Designing an antibody against a Novosphingobium cystatin domain-containing protein

Target, from an unclassified Novosphingobium: MRKVIMAIGLALAPPLTAQSVVGGWSEVPGPALASEVGPAARYAVAHLPKPHGKLKTIVGAERQVVAGMNYRMLLVLSDGKRWRVQVWKKLDGTMQLTHFKRVK

Starting antibody Fv, numbered sequentially along each chain: VH: EVQLVESGGGLVQPGGSLRLSCAASGFTLNDYYIHWVRQAPGKGLEWVARIFAVFGSTRYADSVKGRFTISADTSKNTAYLQMNSLRAEDTAVYYCAKLEPPYLGSPTAVWGQGTLVTVSS VL: DIQMTQSPSSLSASVGDRVTITCRASQDLGFKGKNLLAWYQQKPGKAPKLLIYWADTLESGVPSRFSGSGSGTDFTLTISSLQPEDFATYYCQQRYSANFTFGQGTKVEIK

Folding the sequences together gives this model.
């Protein structure tokens, strides 16, 4: 089990101080969810604590411009469990799971 | 079982205000899209507003922008529609509904029973 | 906003008749091989009931005499053999944009 990685993933992934955009989260439109958010959603599911289901549905997502892009999303997995997750897609194309919480 | 129950309808004068409630049971309201849809007497359905409460994302029909505010209180599992500057044409039965986006997964639809708002002198 | 136009606004029919209702959207509702259109039935004093989603998929518990067809901008609801409980008003709804819009409704009355 990657306790250090999960602690980093639960730890405060730093949003860049270029957060000059107060309330800078904007909705990803429904038709764009799979194409824009799909990679981040799959990344998040791959890094959730096991056991868990496979990605079934992205219920909704928002994005925030940082150095790269932050995505926050609500996911439904194949086991019916729902997760609120946040992924930082960095400028170099790599990703980091910065927040996750199983809901309901 | 999933249920939505509206309340807060009544008679109000033009220019007045009213707050409608939509109490959810059987699911966590915060994790779903919740909509208000209204129907004037003898008329069709008109979408009014929706909220995705987990992120606080809201949308409004042009006919109500600036006058109505949709909100949610997750501790009470309840959505609200604050209606200000009411007009006679706002007279309707107001439904709240859990309407899933159909572009991802199998959509569902759950409606409340409706609450009547009458705007009249 | 996406405008939804239903035709006819009302019709009279007898039990056993085949009934067809059309709905036209002001833009293409297609997305990833699905048409993001729903059909509802509403009886007086009651909330709307979902019949069909994705233009052609029956909701659980809906009788098979209901069917939906069409794509892009033009859609049809068909009731193959009208039953007494089918006298109601029917609405189409686009679910392509987050600002859901409805057709104006089609009232199906007993002849």
């Amino acid at each position: 089990m990657r306790k250090v990685i999960m602690a980093i993933g639960l730890a405060l992934a730093p949003p860049l101080t270029a957060q000059s955009v107060v309330g800078g989260w904007s909705e990803v439109p429904g038709p764009a969810l799979a194409s824009e958010v799909g990679p981040a959603a799959r990344y998040a599911v791959a890094h959730l604590p096991k056991p868990h289901g496979k990605l079934k549905t992205i219920v909704g997502a928002e994005r925030q411009v940082v150095a790269g892009m932050n995505y926050r999303m609500l996911l439904v997995l194949s086991d019916g469990k729902r997760w609120r997750v946040q992924v930082w897609k960095k400028l170099d194309g790599t990703m980091q799971l910065t927040h996750f919480k199983r809901v309901k | 079982e999933v249920q939505l129950v509206e309340s807060g309808g009544g008679l109000v004068q033009p220019g007045g205000s009213l707050r409608l409630s939509c109490a959810a049971s059987g699911f966590t309201l915060n994790d779903y899209y919740i909509h208000w849809v209204r129907q004037a007497p003898g008329k069709g359905l008109e979408w009014v507003a929706r909220i995705f409460a987990v992120f606080g994302s809201t949308r409004y029909a042009d006919s109500v922008k600036g006058r109505f505010t949709i909100s949610a209180d997750t501790s009470k599992n309840t959505a609200y529609l604050q209606m200000n500057s009411l007009r006679a044409e706002d007279t309707a039965v107001y439904y709240c509904a859990k309407l899933e986006p159909p572009y991802l997964g199998s959509p569902t639809a759950v409606w409340g029973q409706g609450t009547l708002v009458t705007v009249s002198s | 906003d996406i405008q939804m136009t239903q035709s006819p606004s009302s019709l009279s029919a007898s039990v056993g008749d085949r009934v067809t209702i059309t709905c036209r959207a002001s833009q293409d509702l297609g997305f990833k091989g699905k048409n993001l259109l729903a059909w509802y039935q509403q009886k007086p004093g009651k909330a709307p009931k979902l019949l069909i989603y994705w233009a052609d998929t029956l909701e659980s518990g809906v009788p098979s005499r209901f069917s939906g067809s069409g794509s892009g901008t033009d859609f049809t609801l068909t009731i193959s053999s009208l039953q007494p409980e089918d006298f109601a008003t029917y609405y189409c709804q686009q679910r392509y944009s987050a600002n859901f819009t409805f057709g104006q409704g089609t009232k199906v009355e007993i002849k």

All structures and binding changes here are a computational model's predictions, not observations.

1. Q: What does heavy-chain F55D, in CDR-H2, do to the starting design?

A: Computed binding goes down, so the start remains the working design. Phe55 lies against the target's strand residues Glu62, Arg72, Met73 and Arg84, whereas the variant cannot be placed reliably. Aspartate probably covers too little surface, and may repel Glu62 despite the nearby arginines.

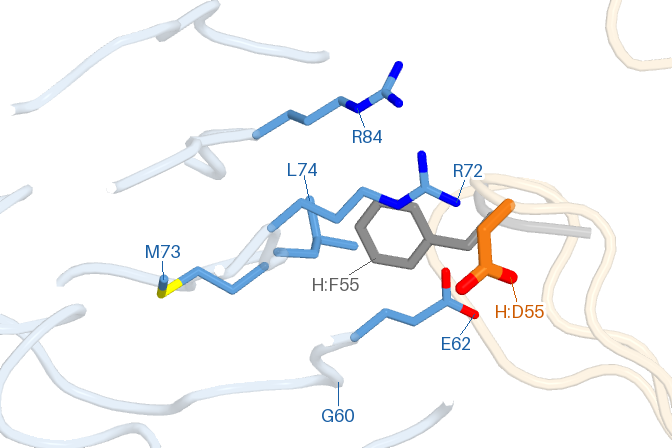
Heavy-chain F55D, laid onto the earlier pose near target Glu62, Arg72, Met73 and Arg84, with the old side chain gray, the new one orange and target residues blue. Throughout, dashed lines are the polar contacts of just the one model drawn; only those that persist from model to model count as bonds in the text.

2. Q: How does heavy-chain T28R/F55V fare?

A: The modelled interaction gets weaker, and the pair is dropped. Thr28, in CDR-H1, only grazes target Lys104. Arginine there might repel the lysine, and valine lacks Phe55's reach, but an uncertain pose leaves both ideas untested.

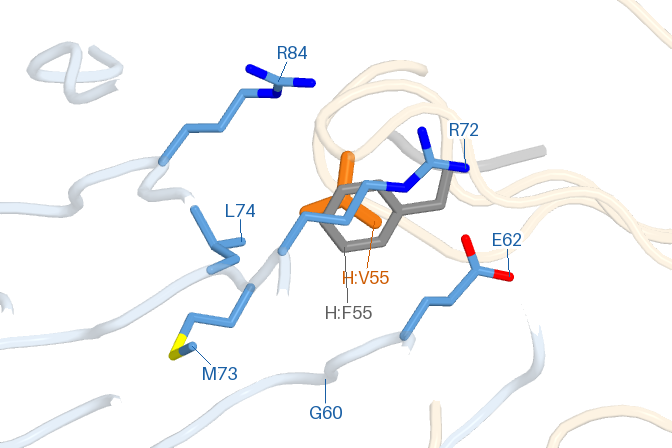
Heavy-chain F55V beside target Glu62, Arg72 and Met73.

3. Q: What follows from heavy-chain F55Y, which keeps the ring?

A: It is less likely to bind, by the model, and Phe55 stays. No dependable pose emerges. Tyrosine adds only a hydroxyl, so the site may lack room or a partner for that polar group.

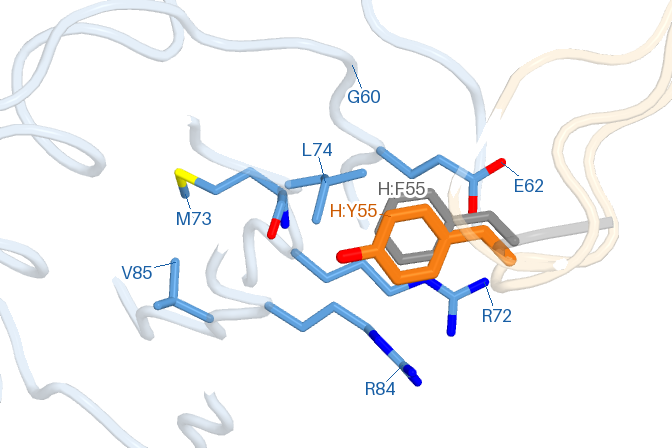
Heavy-chain F55Y near target Glu62, Arg72, Met73 and Val85.

4. Q: What is the effect of heavy-chain Y33I in CDR-H1?

A: Computed binding falls, so Tyr33 is retained. It merely brushes target Glu27, Val59 and Gly60, yet without it the pose is uncertain. Such light contacts hardly explain the loss; the ring may support neighboring binder loops.

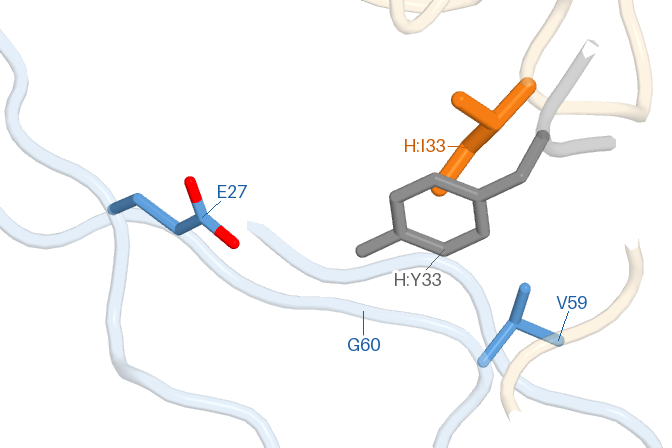
Heavy-chain Y33I near target Glu27, Val59 and Gly60.

5. Q: What happens with heavy-chain F55Y/S57E?

A: The modelled interaction weakens, and neither change is kept. Ser57 hydrogen-bonds to target Glu62, and glutamate would put like charges together. However, the variant has no reliable pose, and F55Y is unfavorable alone, so the glutamate's share is unknown.

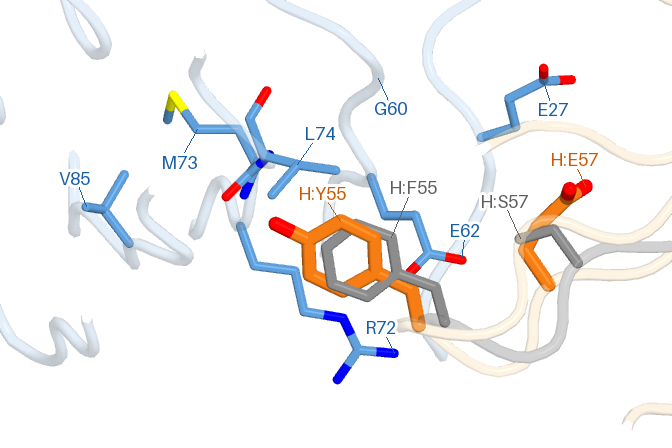
Heavy-chain F55Y/S57E near target Glu27, Glu62 and Arg72.

6. Q: How does heavy-chain Y33Q/light-chain K32I compare?

A: The variant is less likely to bind, by the model, and is set aside. Light-chain Lys32, in CDR-L1, skims target Ala34 and Ser35, but the new contacts cannot be established. Losing the Tyr33 ring may again matter, though the changes are not separated.

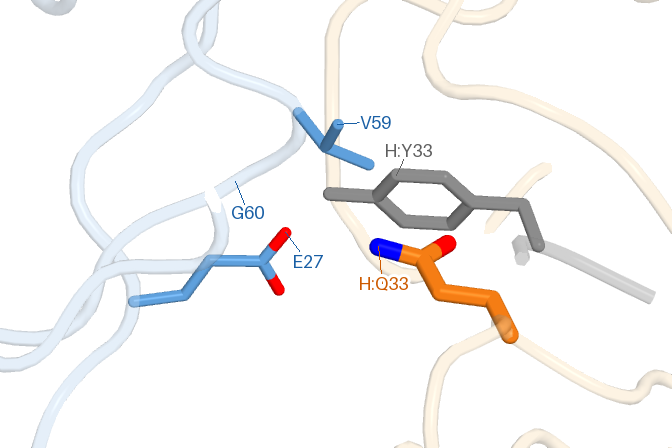
Heavy-chain Y33Q beside target Glu27, Val59 and Gly60.

7. Q: What does heavy-chain D31S do in CDR-H1?

A: Computed binding goes up sharply, making this the working design. Asp31 rests against target Leu74 and Arg82. Serine keeps its backbone hydrogen bond to Arg82 and adds a bond to the backbone of target Lys104. Heavy-chain Thr28, Val54 and Leu104 also settle against target Lys104, Arg84 and Thr57, respectively. A small, neutral side chain probably allows a closer fit.

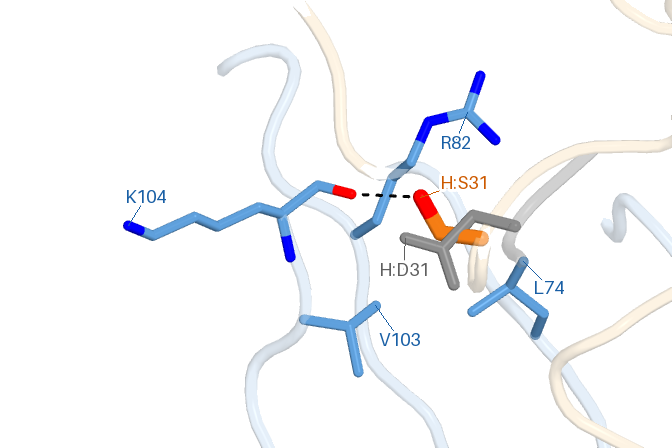
Heavy-chain D31S among target Leu74, Arg82, Val103 and Lys104.

8. Q: What comes of heavy-chain Y33L/V54N?

A: The modelled interaction gets much weaker, and the pair is discarded. In the working design, Tyr33 meets target Val59, and Val54 meets target Arg84. The variant's placement is uncertain, but losing the ring or making position 54 polar could each disturb this packing.

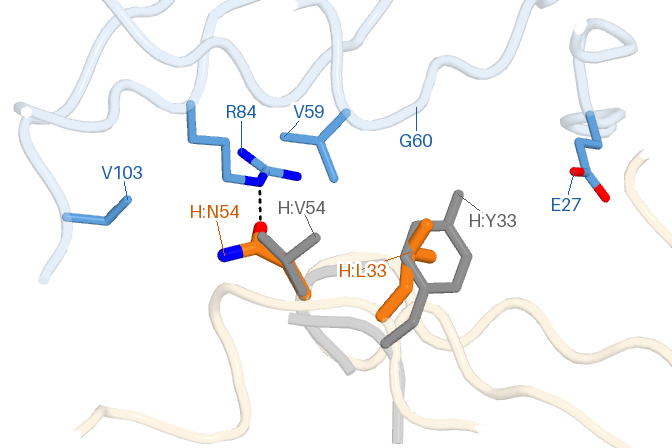
Heavy-chain Y33L/V54N near target Val59, Gly60 and Arg84.

9. Q: How does heavy-chain Y32R/light-chain F31G fare?

A: It is more likely to bind, by the model, and both changes carry forward. Tyr32 lies against target Arg82 and hydrogen-bonds to it. Arginine keeps the packing and instead bonds to target Lys104's backbone, which may outweigh having like charges close together. Light-chain Gly31 gives up phenylalanine's contact with target Pro31. This trial cannot divide the credit.

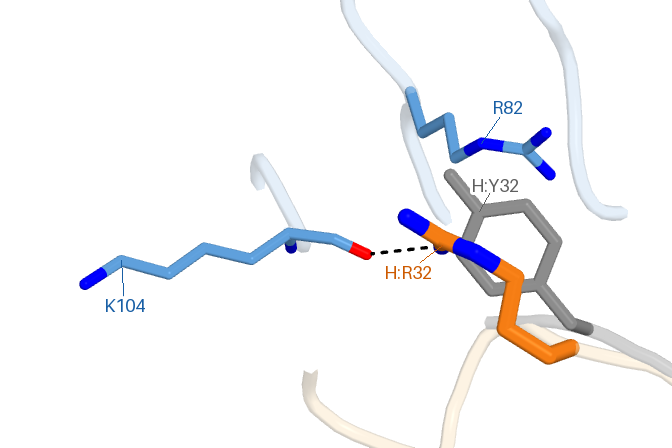
Heavy-chain Y32R beside target Arg82 and Lys104.

10. Q: What results from heavy-chain V54E/L104S?

A: Computed binding drops steeply, so both changes are rejected. Glu54 preserves valine's packing on target Arg84 and adds a salt bridge, while Phe55 gains a backbone hydrogen bond to target Arg72. But Leu104, in CDR-H3, covers target Thr57 and Val76, whereas serine scarcely reaches Thr57. Heavy-chain Ser31 also loses target Leu74 and Val103, and Phe52 loses target Val59. The lost nonpolar packing apparently outweighs the polar gains.

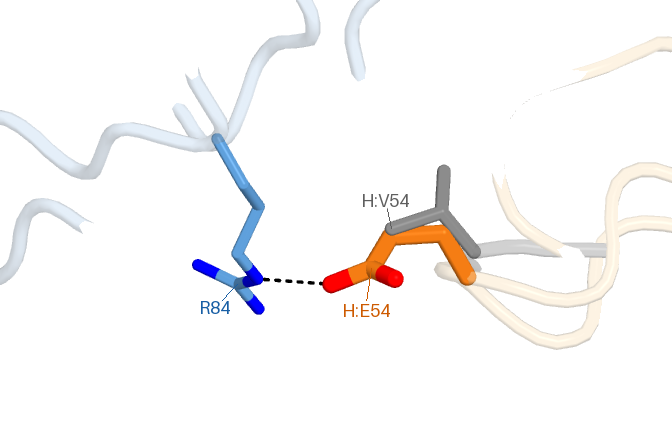
Heavy-chain V54E beside target Arg84.

11. Q: What about heavy-chain T28S/light-chain K32N?

A: The modelled interaction gets stronger, and both join the working design. Ser28 sits against target Lys104, which threonine only grazes. Light-chain Asn32 trades lysine's faint contact with target Ala34 for packing on Pro31 and a hydrogen bond to Gly30's backbone, both in the target's helix. Heavy-chain Ser31 loses target Val103. Either shorter side chain may improve the fit.

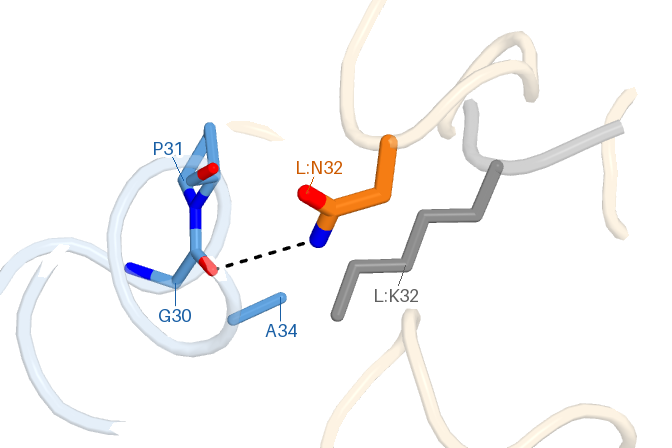
Light-chain K32N near target Gly30, Pro31 and Ala34.

12. Q: What does heavy-chain S106L do in CDR-H3?

A: Computed binding is essentially unchanged, and Ser106 stays. Neither residue makes lasting contact with the target, so the added hydrophobic surface presumably goes unused. Heavy-chain Pro101 loses its contact with target Val59 at no evident cost.

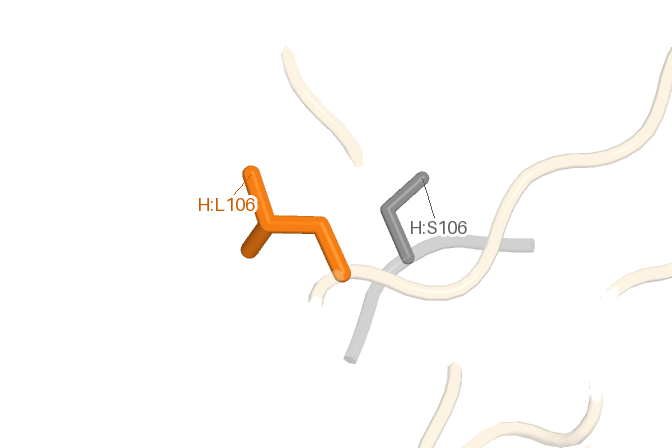
Heavy-chain S106L, with no target residue close enough to draw.

13. Q: How does heavy-chain Y33L/F55V perform?

A: It is far less likely to bind, by the model, and is abandoned. It removes the rings lying against target Val59 and the patch around Arg72, leaving no trustworthy pose. Smaller aliphatic groups probably cannot fill the same space, consistent with earlier losses at both positions.

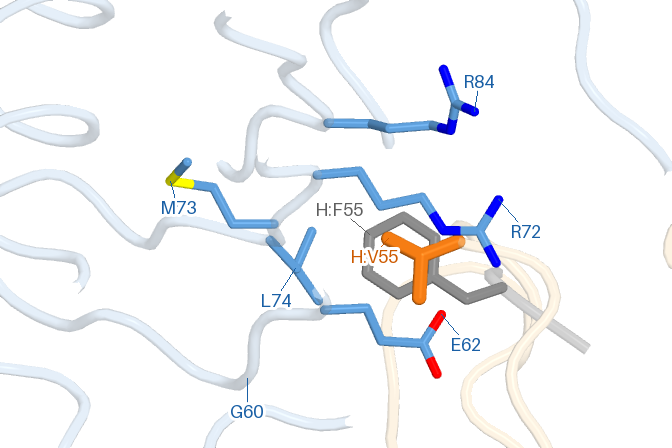
Heavy-chain F55V near target Glu62, Arg72, Met73 and Arg84.

14. Q: What is the effect of heavy-chain R50P/light-chain Y96N?

A: The modelled interaction becomes much weaker, so both original residues remain. Arg50, in CDR-H2, forms a salt bridge with target Glu27, while proline makes no steady contact and may distort the binder's strand. Light-chain Tyr96, in CDR-L3, rests on target Pro31, which asparagine hardly reaches. Either loss could be responsible.

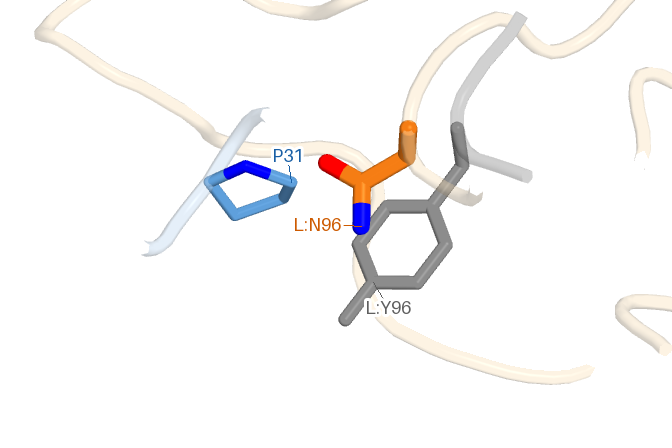
Light-chain Y96N beside target Pro31.

15. Q: What happens with heavy-chain R32Y, a return to the starting residue?

A: Computed binding goes down, and Arg32 stays. Tyrosine regains its hydrogen bond to target Arg82 but gives up the one to Lys104's backbone. Light-chain Asn32 also loses its bond to target Gly30. This single change shows that the model prefers arginine here despite the like charge, plausibly for its reach to Lys104.

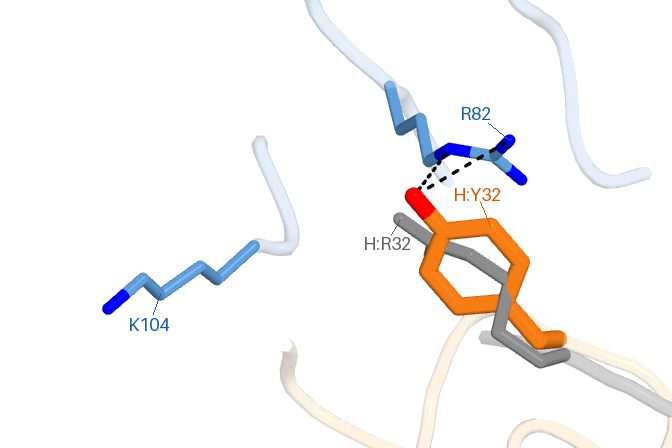
Heavy-chain R32Y near target Arg82 and Lys104.

16. Q: How does heavy-chain P101D/Y103R, in CDR-H3, compare?

A: The variant is more likely to bind, by the model, and becomes the working design. Pro101 packs against target Val59, and Tyr103 against target Gly30 and Leu33. Asp101 only brushes target Thr57, and Arg103 only Lys56 and Thr57, so their own contacts do not explain the gain. The loop may resettle, since heavy-chain Leu104 regains contact with target Val76.

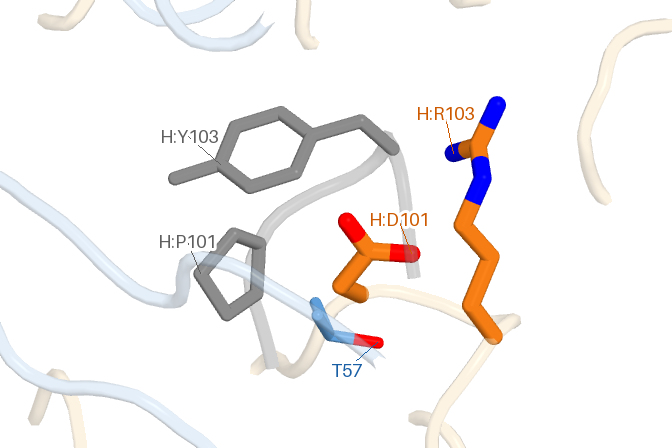
Heavy-chain P101D/Y103R near target Thr57, with the old binder laid onto the new pose.

The best design overall comes from trial 16 and carries heavy-chain T28S/D31S/Y32R/P101D/Y103R and light-chain F31G/K32N. Its computed binding is far stronger than the start's, and its interface is confidently modelled.

Final sequence: VH: EVQLVESGGGLVQPGGSLRLSCAASGFSLNSRYIHWVRQAPGKGLEWVARIFAVFGSTRYADSVKGRFTISADTSKNTAYLQMNSLRAEDTAVYYCAKLEDPRLGSPTAVWGQGTLVTVSS VL: DIQMTQSPSSLSASVGDRVTITCRASQDLGGNGKNLLAWYQQKPGKAPKLLIYWADTLESGVPSRFSGSGSGTDFTLTISSLQPEDFATYYCQQRYSANFTFGQGTKVEIK

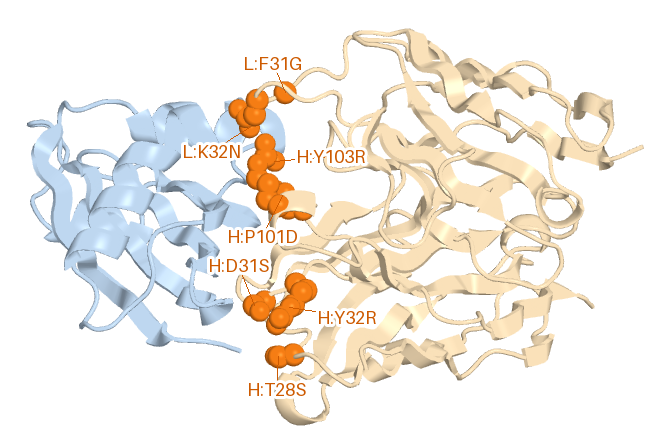
The whole final complex, with the target pale blue, the binder pale orange and side chains that differ from the start as orange spheres.

What does this target want from a binder? The predictions favor nonpolar packing across its strands: heavy-chain Tyr33 on target Val59, Phe52 on Val59, Gly60 and Leu74, Val54 on Leu74 and Arg84, Phe55 on Glu62, Arg72, Met73 and Arg84, and Leu104 on Thr57 and Val76. Light-chain Tyr96 adds a ring against target Pro31.

Near target Arg82 and Lys104, they favor a small, neutral serine at heavy-chain 31 and a long arginine at 32, both bonding to Lys104's backbone. Ser28 packs alongside, though it is never tested alone. Heavy-chain Arg50 and Arg59 pair with target Glu27, Glu100 pairs with target Arg82, and Ser57 hydrogen-bonds to target Glu62; their individual contributions are likewise untested.

The predictions argue against replacing heavy-chain Tyr33 or Phe55, restoring Asp31 or Tyr32, or trading nonpolar packing for a salt bridge. Extra hydrophobic bulk out of the target's reach, as at heavy-chain 106, brings no computed gain.